User: The surface this antibody Fv covers on its target, a bacterial DUF4019 domain-containing protein, spans a helical stretch and several strands.

Target: MKPKSIRWRAAPIIVFAALATVTATACPAPNSPRGVVDRFIAAHYMAIDLKAAEPLCTGLALDKLHEEMRLTEGQHIDETTRKPIVHYKLTAKRESPDHIEYLFRATIDVPDGGSFEKNWMITARKQADTWKISNFSEYD

Starting Fv: VH: QVQLVQSGAEVKKPGASVKVSCKAFGYTFRYDAIHWVRQAPGQGLEWVGWINPNGPGTNYAQKFQGRVTMTRDTSISTAYMELSRLRSDDTAVYYCARADVRRVDSIIWGQGTMVTVSS VL: DIQMTQSPSSVSASVGDRVTIACRASESIGLFLNWYQQRPGKAPQLLIYAAFKLKSGVPSRFSGSGSGTDFTLTINSLQPEDFATYYCQQNDYPPWTFGGGTKLEIK

Backbone model:
């Protein structure tokens, strides 16, 4: 009779918590650089509420936002307006003492329409202990 | 077809002013920022400033503050750059360029306007 | 202001050669970098945006790479129409600033 054979082991549960950066999913503080970026994304890309995005922006981003307001003048956007469903993921980050460049991959699902992806380039910049969005752009 | 057409060449004496125009065709002018970039003979490109219909804040590079004024007339789809107290090192080709604020790939250039400042 | 340092200032090359042009920013600009081609007597033309994305209609022999502070434009298998001056430009933070240019001359 053969002795106890080699057993497959019960597959250990792979806990992604071993990747601390992946499992640290607590919401960023609202006034941290990532917190300001997430609030900007929520206002600008998700809610399409350019007035709510305005206080989050400075510099070139503010100028871009004002042009977007002009381009959408006369459109009525409110809570009854059907809005895109957006999922986004940080793909790169480069930190400097006074600004942080973020790159996101976003999937945008349009109601009764298609799904498409964008890359969002978003810079947060520190001014007098306050973080604001200083620039943003996108490419396909 | 989107196109920017600039005013013709200018010859000026030191101390004078010059006003260059940039007329837009084939799109709605009122929505775009207009940049001005100059190039001295045999030299590189230098940003002069921009006019944004809604933008507060500084529209001019620091070296031109107090000497440049950028304006627009949306009724004729035209932007203007006026440079005062001209000196010989202001001799350059002056370009206007339009960029869509949302997309980095949308820049369109005018043909350039030669401004010569000589005694 | 963000300084853009471009090298070399000129290069002599033959049709079919591979040329590499470097651009360095004085602070991080992420991917907010454009490359322009300028033929004599003409306005600049956009080649590459977001450091590496080819403008529509630009031949695939052009490529861009880099992020942050160090960027490269590469031209593979030069063609006669590629002999021009090339500029990098940052559009992250005003004022917009350009590299000093690289003149590509036919040998």

How do the two meet?

Expert: The heavy chain lies against the helix, and the light chain mostly against the strands. All structures and binding effects here are computed, not measured. Numbering runs sequentially along each chain rather than by an antibody scheme. Each step edits the parent, the best design so far.

User: Should heavy Arg102Tyr/light Asp92Asn be avoided?

Expert: Yes, predicted binding drops sharply. In the parent, heavy Arg102 rests on target Glu68, while light Asp92 forms a salt bridge with target Arg125 and hydrogen bonds with Thr123 and Asn135. Neutral asparagine cannot keep that bridge, but the variant has no reliable pose, and either edit could be responsible.

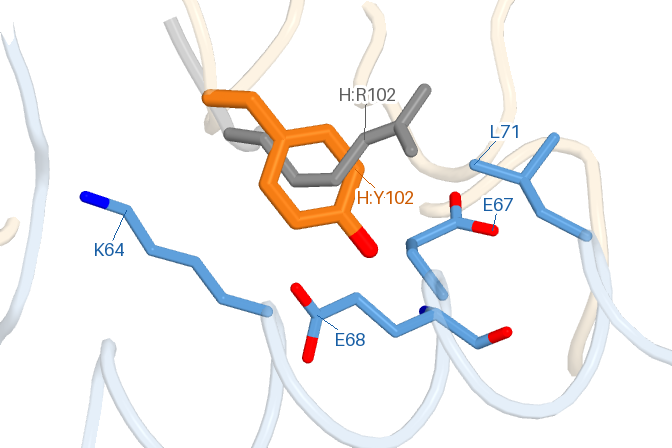
Heavy Arg102Tyr is overlaid on the parent's pose near target Lys64, Glu67, Glu68 and Leu71, with the old side chain gray, the new one orange and target residues blue. Each close-up shows one of several predicted models, with close polar atoms joined by dashes; a bond that most other predictions lack is treated as absent in the text.

User: Up, down or flat: how does heavy Asn54Phe/light Lys53His affect predicted binding?

Expert: Down. Heavy Asn54 hydrogen-bonds to target Arg70; phenylalanine loses that bond and lies against target Leu60, Asp63, Lys64 and Glu67. The pose shifts, and heavy Trp50 loses its helix contacts. These losses may outweigh the hydrogen bond light His53 adds to target Tyr139.

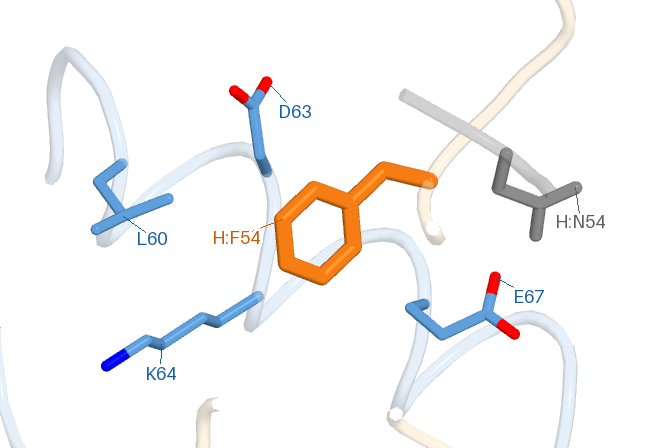
Heavy Asn54Phe appears with target Leu60, Asp63, Lys64 and Glu67, the parent overlaid on the new pose.

User: If built, would light Ser28Arg/light Phe52Leu beat the parent?

Expert: Probably not; it is predicted to fall far short. Light Ser28 hydrogen-bonds to target His99 and Glu101, and light Phe52 touches target Tyr139. The variant cannot be placed confidently, though a long, positive arginine might fit poorly beside target Arg94.

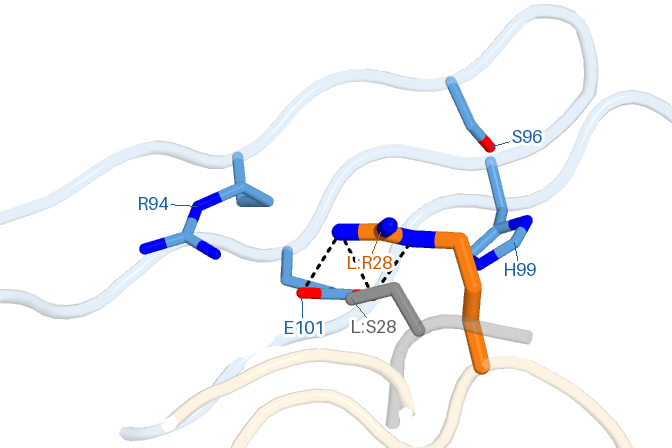
Light Ser28Arg is shown with target Arg94, Ser96, His99 and Glu101.

User: Classify light Asp92Lys as affinity-enhancing, affinity-reducing or neutral.

Expert: Strongly affinity-reducing, by prediction, with no dependable pose. Lysine puts a positive charge where aspartate pairs with target Arg125. That pairing seems to matter more than relieving repulsion from nearby target Glu101.

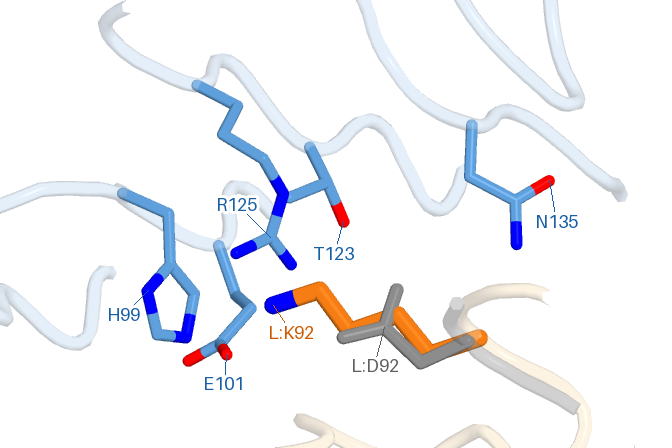
Light Asp92Lys is overlaid on the parent's pose near target Glu101, Thr123, Arg125 and Asn135.

User: Suppose heavy Asp32Ile/light Gly30Leu were present. Would this be a poorer binder?

Expert: Yes, a much poorer one is expected. In the parent, heavy Asp32 only grazes target Glu67, as light Gly30 does target Glu101. Leucine may crowd a spot suited to glycine, but without a trustworthy pose these faint contacts explain little.

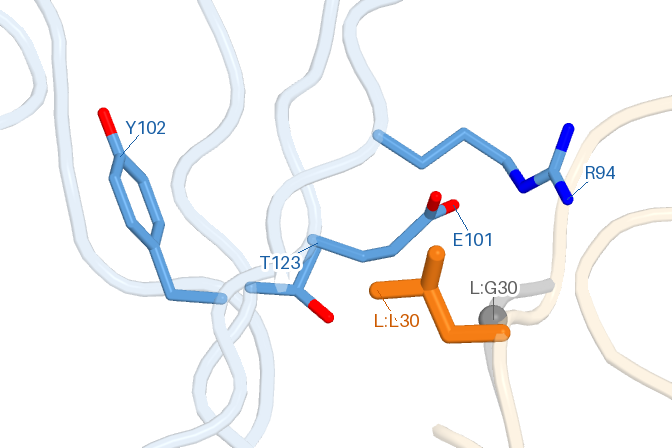
Light Gly30Leu is overlaid on the parent's pose near target Arg94, Glu101, Tyr102 and Thr123.

User: Should heavy Asn54Glu/light Phe32Leu be avoided?

Expert: Yes, computed binding falls steeply, and the pose is uncertain. Light Phe32 covers target Met121 and Asn135 through Ser137, a patch leucine may fill less well than a flat ring. The other edit replaces a hydrogen-bond partner of target Arg70, so the cause stays open.

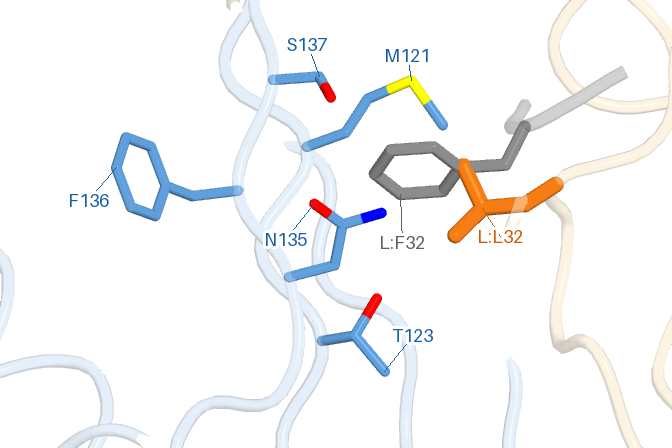
Light Phe32Leu is shown with target Met121, Asn135, Phe136 and Ser137.

User: Does heavy Arg30Thr/heavy Val101Leu send predicted binding up, down or nowhere?

Expert: Up, making this the new parent. Heavy Leu101 keeps valine's contacts with target Lys64 and Glu67, reaches Asp63 and adds a backbone hydrogen bond to Glu67. Heavy Thr30 gives up arginine's faint contact with target Arg70. Fuller packing along the helix plausibly helps, though neither edit is isolated.

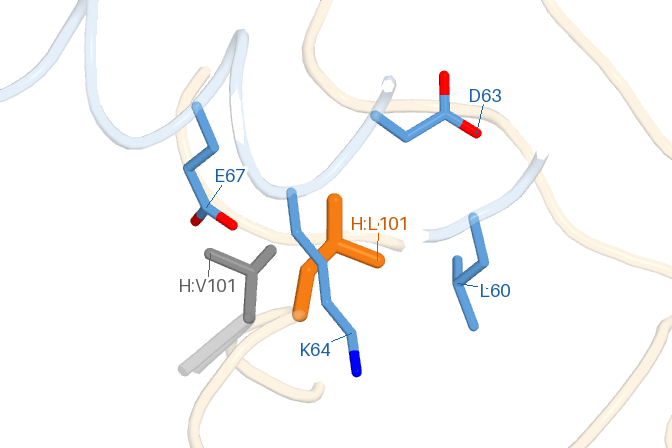
Heavy Val101Leu is shown with target Leu60, Asp63, Lys64 and Glu67.

User: Assuming heavy Arg102His were built, would it beat this parent?

Expert: Probably not; its modelled binding falls short. Arginine lies against target Lys64 and Glu68, whereas histidine hydrogen-bonds to Glu68, touches Phe136 and pairs backbones with Glu138. However, heavy Tyr31, light Leu31 and light Phe32 each lose some packing, which may outweigh those gains.

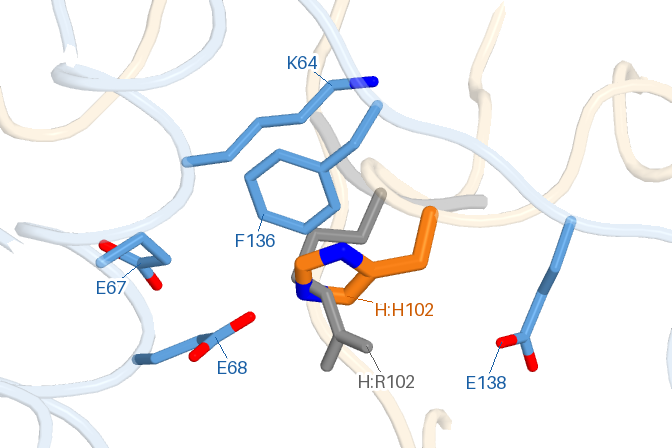
Heavy Arg102His is shown with target Lys64, Glu68, Phe136 and Glu138.

User: How would you classify light Gly30Tyr/light Lys53Ile?

Expert: As strongly affinity-reducing in the predictions. Light Gly30 now makes a backbone hydrogen bond to target Glu101, and light Lys53 leans on target Tyr139. No reliable pose emerges; bulk replacing the glycine is again a possible cause.

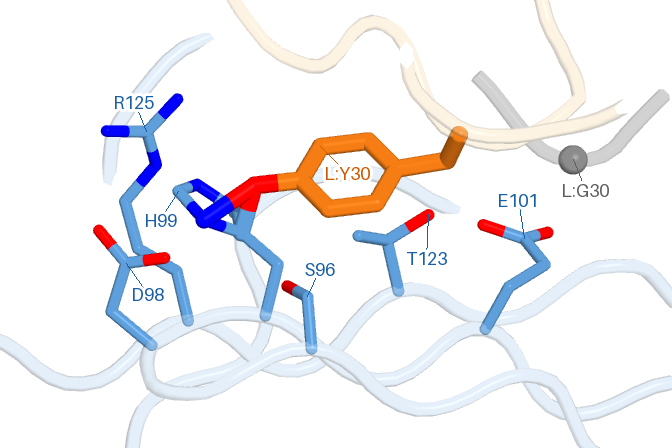
Light Gly30Tyr is shown with target His99, Glu101, Thr123 and Arg125.

User: With heavy Asp100Asn/heavy Leu101Asp, would the binder be poorer?

Expert: Yes, far poorer, as modelled. Heavy Asn100 removes a negative charge near target Glu67, but heavy Asp101 introduces another, keeping target Lys64 while losing leucine's contacts with Asp63 and Glu67. A short carboxylate probably suits those acidic neighbours badly.

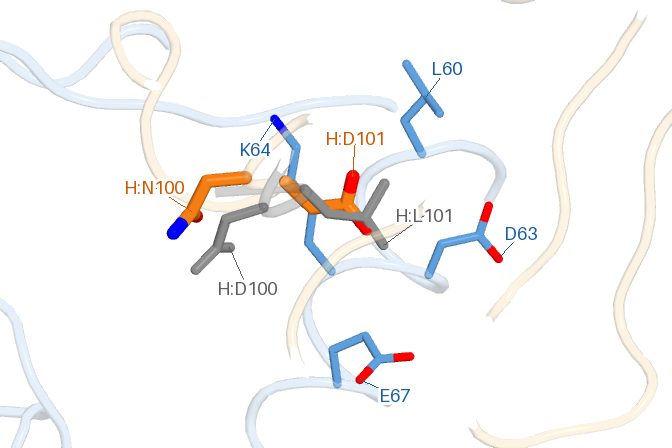
Heavy Asp100Asn/heavy Leu101Asp is shown with target Leu60, Asp63, Lys64 and Glu67.

User: Should light Phe52Ile be avoided?

Expert: No, it boosts predicted binding and is carried forward. Phenylalanine touches target Tyr139, while isoleucine has no stable contact, so local packing does not explain the gain. It may come from the shifted pose, which trades some contacts for others, bringing heavy Tyr31 onto target Glu68 and heavy Pro53 onto target Glu67.

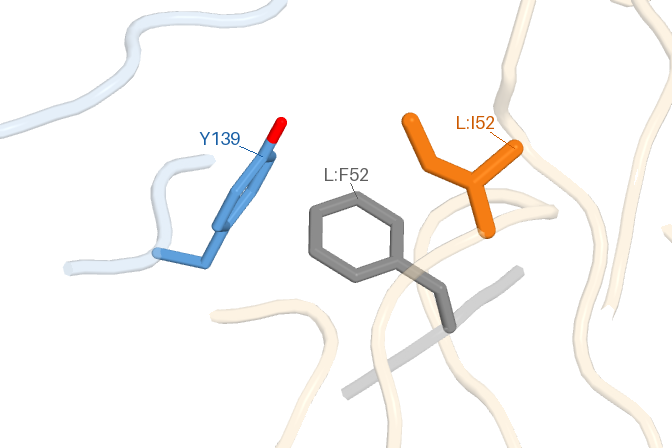
Light Phe52Ile is shown with target Tyr139.

User: Up, down or flat for heavy Asn52Gly/heavy Pro53His?

Expert: Up, by prediction, and both edits join the parent. Where proline rests on target Glu67, heavy His53 makes a backbone hydrogen bond to it and reaches target Arg70 and Leu71. Heavy Asn52 has no lasting contact, and its replacement only brushes target Glu67. Glycine may let the loop settle, but the contributions cannot be separated.

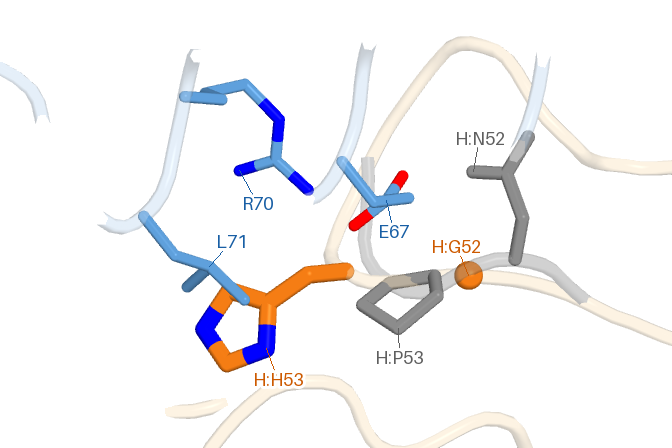
Heavy Asn52Gly/heavy Pro53His is shown with target Glu67, Arg70 and Leu71.

User: Would heavy Arg103Ser/light Pro94Ser, if built, outdo that parent?

Expert: Probably not; predicted binding is far weaker. Heavy Arg103 forms salt bridges with target Glu138 and Asp140, whereas serine scarcely reaches Glu138. Light Ser94 also loses proline's contact with target Leu60. Either loss could matter.

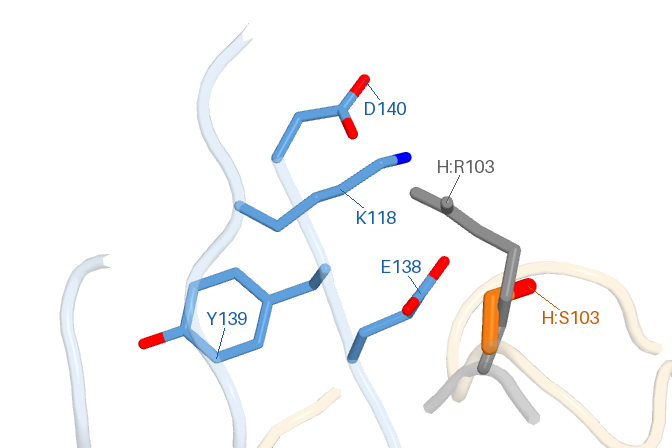
Heavy Arg103Ser is shown with target Lys118, Glu138, Tyr139 and Asp140.

User: Is heavy Arg103Asn/light Phe32Tyr affinity-enhancing, affinity-reducing or neutral?

Expert: It is computed to be strongly affinity-reducing. Heavy Asn103 loses the salt bridges. Light Tyr32 keeps phenylalanine's contacts with target Met121 and Asn135, trades Glu101 for Ser137 and hydrogen-bonds to the Met121 backbone. The missing charge is the likelier cause, though unproven.

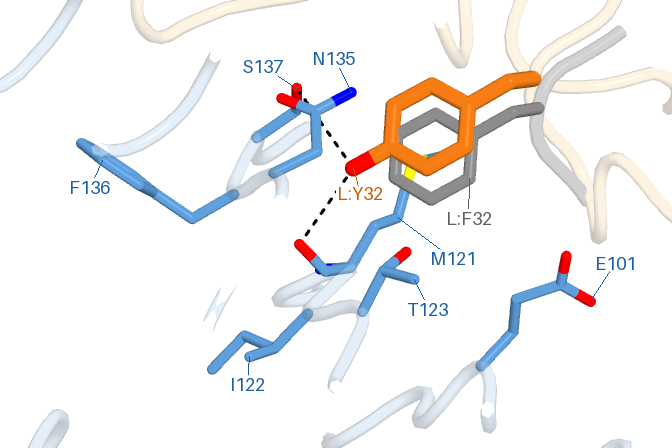
Light Phe32Tyr is shown with target Glu101, Met121, Asn135 and Ser137.

User: Suppose heavy Val104Met were present. Would binding suffer?

Expert: No, it is predicted to be about as good, and the parent stays. Like valine, methionine contacts target Met121 and Tyr139 and pairs backbones with Glu138. It also reaches target Ser137, but heavy Arg103 loses its bridge to target Glu138, perhaps cancelling the benefit.

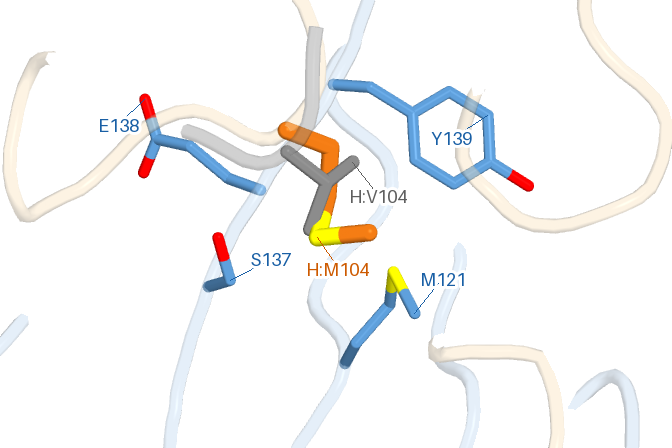
Heavy Val104Met is shown with target Met121, Ser137, Glu138 and Tyr139.

User: Should heavy Val104Leu/light Asp92Gln be avoided?

Expert: Yes, modelled binding drops greatly. The Fv adopts a different pose: heavy Leu104 meets target Thr80 and Arg82 instead of Met121 and Tyr139, and light Gln92 leaves target Thr123 and Asn135 to skim Arg82 and Asp112. Since methionine is tolerated at heavy 104, suspicion leans toward losing the aspartate.

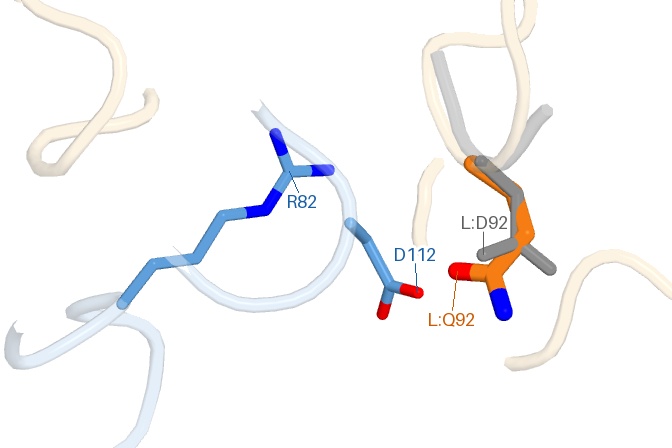
Light Asp92Gln appears with target Arg82 and Asp112, the parent overlaid on the new pose.

User: Which design is best overall?

Expert: The one carrying heavy Arg30Thr/Asn52Gly/Pro53His/Val101Leu and light Phe52Ile. Its predicted binding is far better than the start's, and its interface is modelled with confidence.

Final Fv: VH: QVQLVQSGAEVKKPGASVKVSCKAFGYTFTYDAIHWVRQAPGQGLEWVGWIGHNGPGTNYAQKFQGRVTMTRDTSISTAYMELSRLRSDDTAVYYCARADLRRVDSIIWGQGTMVTVSS VL: DIQMTQSPSSVSASVGDRVTIACRASESIGLFLNWYQQRPGKAPQLLIYAAIKLKSGVPSRFSGSGSGTDFTLTINSLQPEDFATYYCQQNDYPPWTFGGGTKLEIK

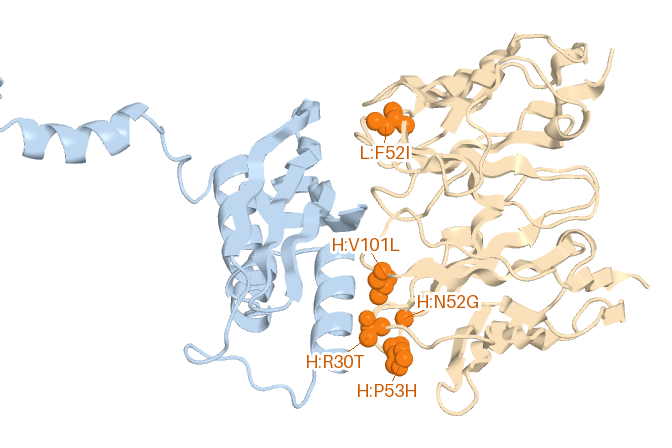
The final complex shows the target in pale blue and the binder in pale orange, with side chains that differ from the start as orange spheres.

User: What does this target want from a binder?

Expert: Along the helix, the predictions favor substantial packing side chains: heavy Leu101 on target Lys64 and Glu67, heavy His53 (alongside Gly52) on target Arg70 and Leu71, and the aromatic heavy Tyr31 and Trp50. They favor arginines at heavy 102 and 103, facing target Glu68, Glu138 and Asp140, and valine or methionine at heavy 104 against target Met121 and Tyr139.

Across the strands, they favor acidic light Asp92, small light Ser28 and Gly30, and the ring of light Phe32. Light 52 does better with isoleucine than phenylalanine, even without a contact.

The clearest things to avoid are lysine at light 92 and histidine at heavy 102. Paired edits also argue, less directly, against bulk at light 28 or 30, aspartate at heavy 101, replacing heavy Asn54 and removing the charge at heavy 103.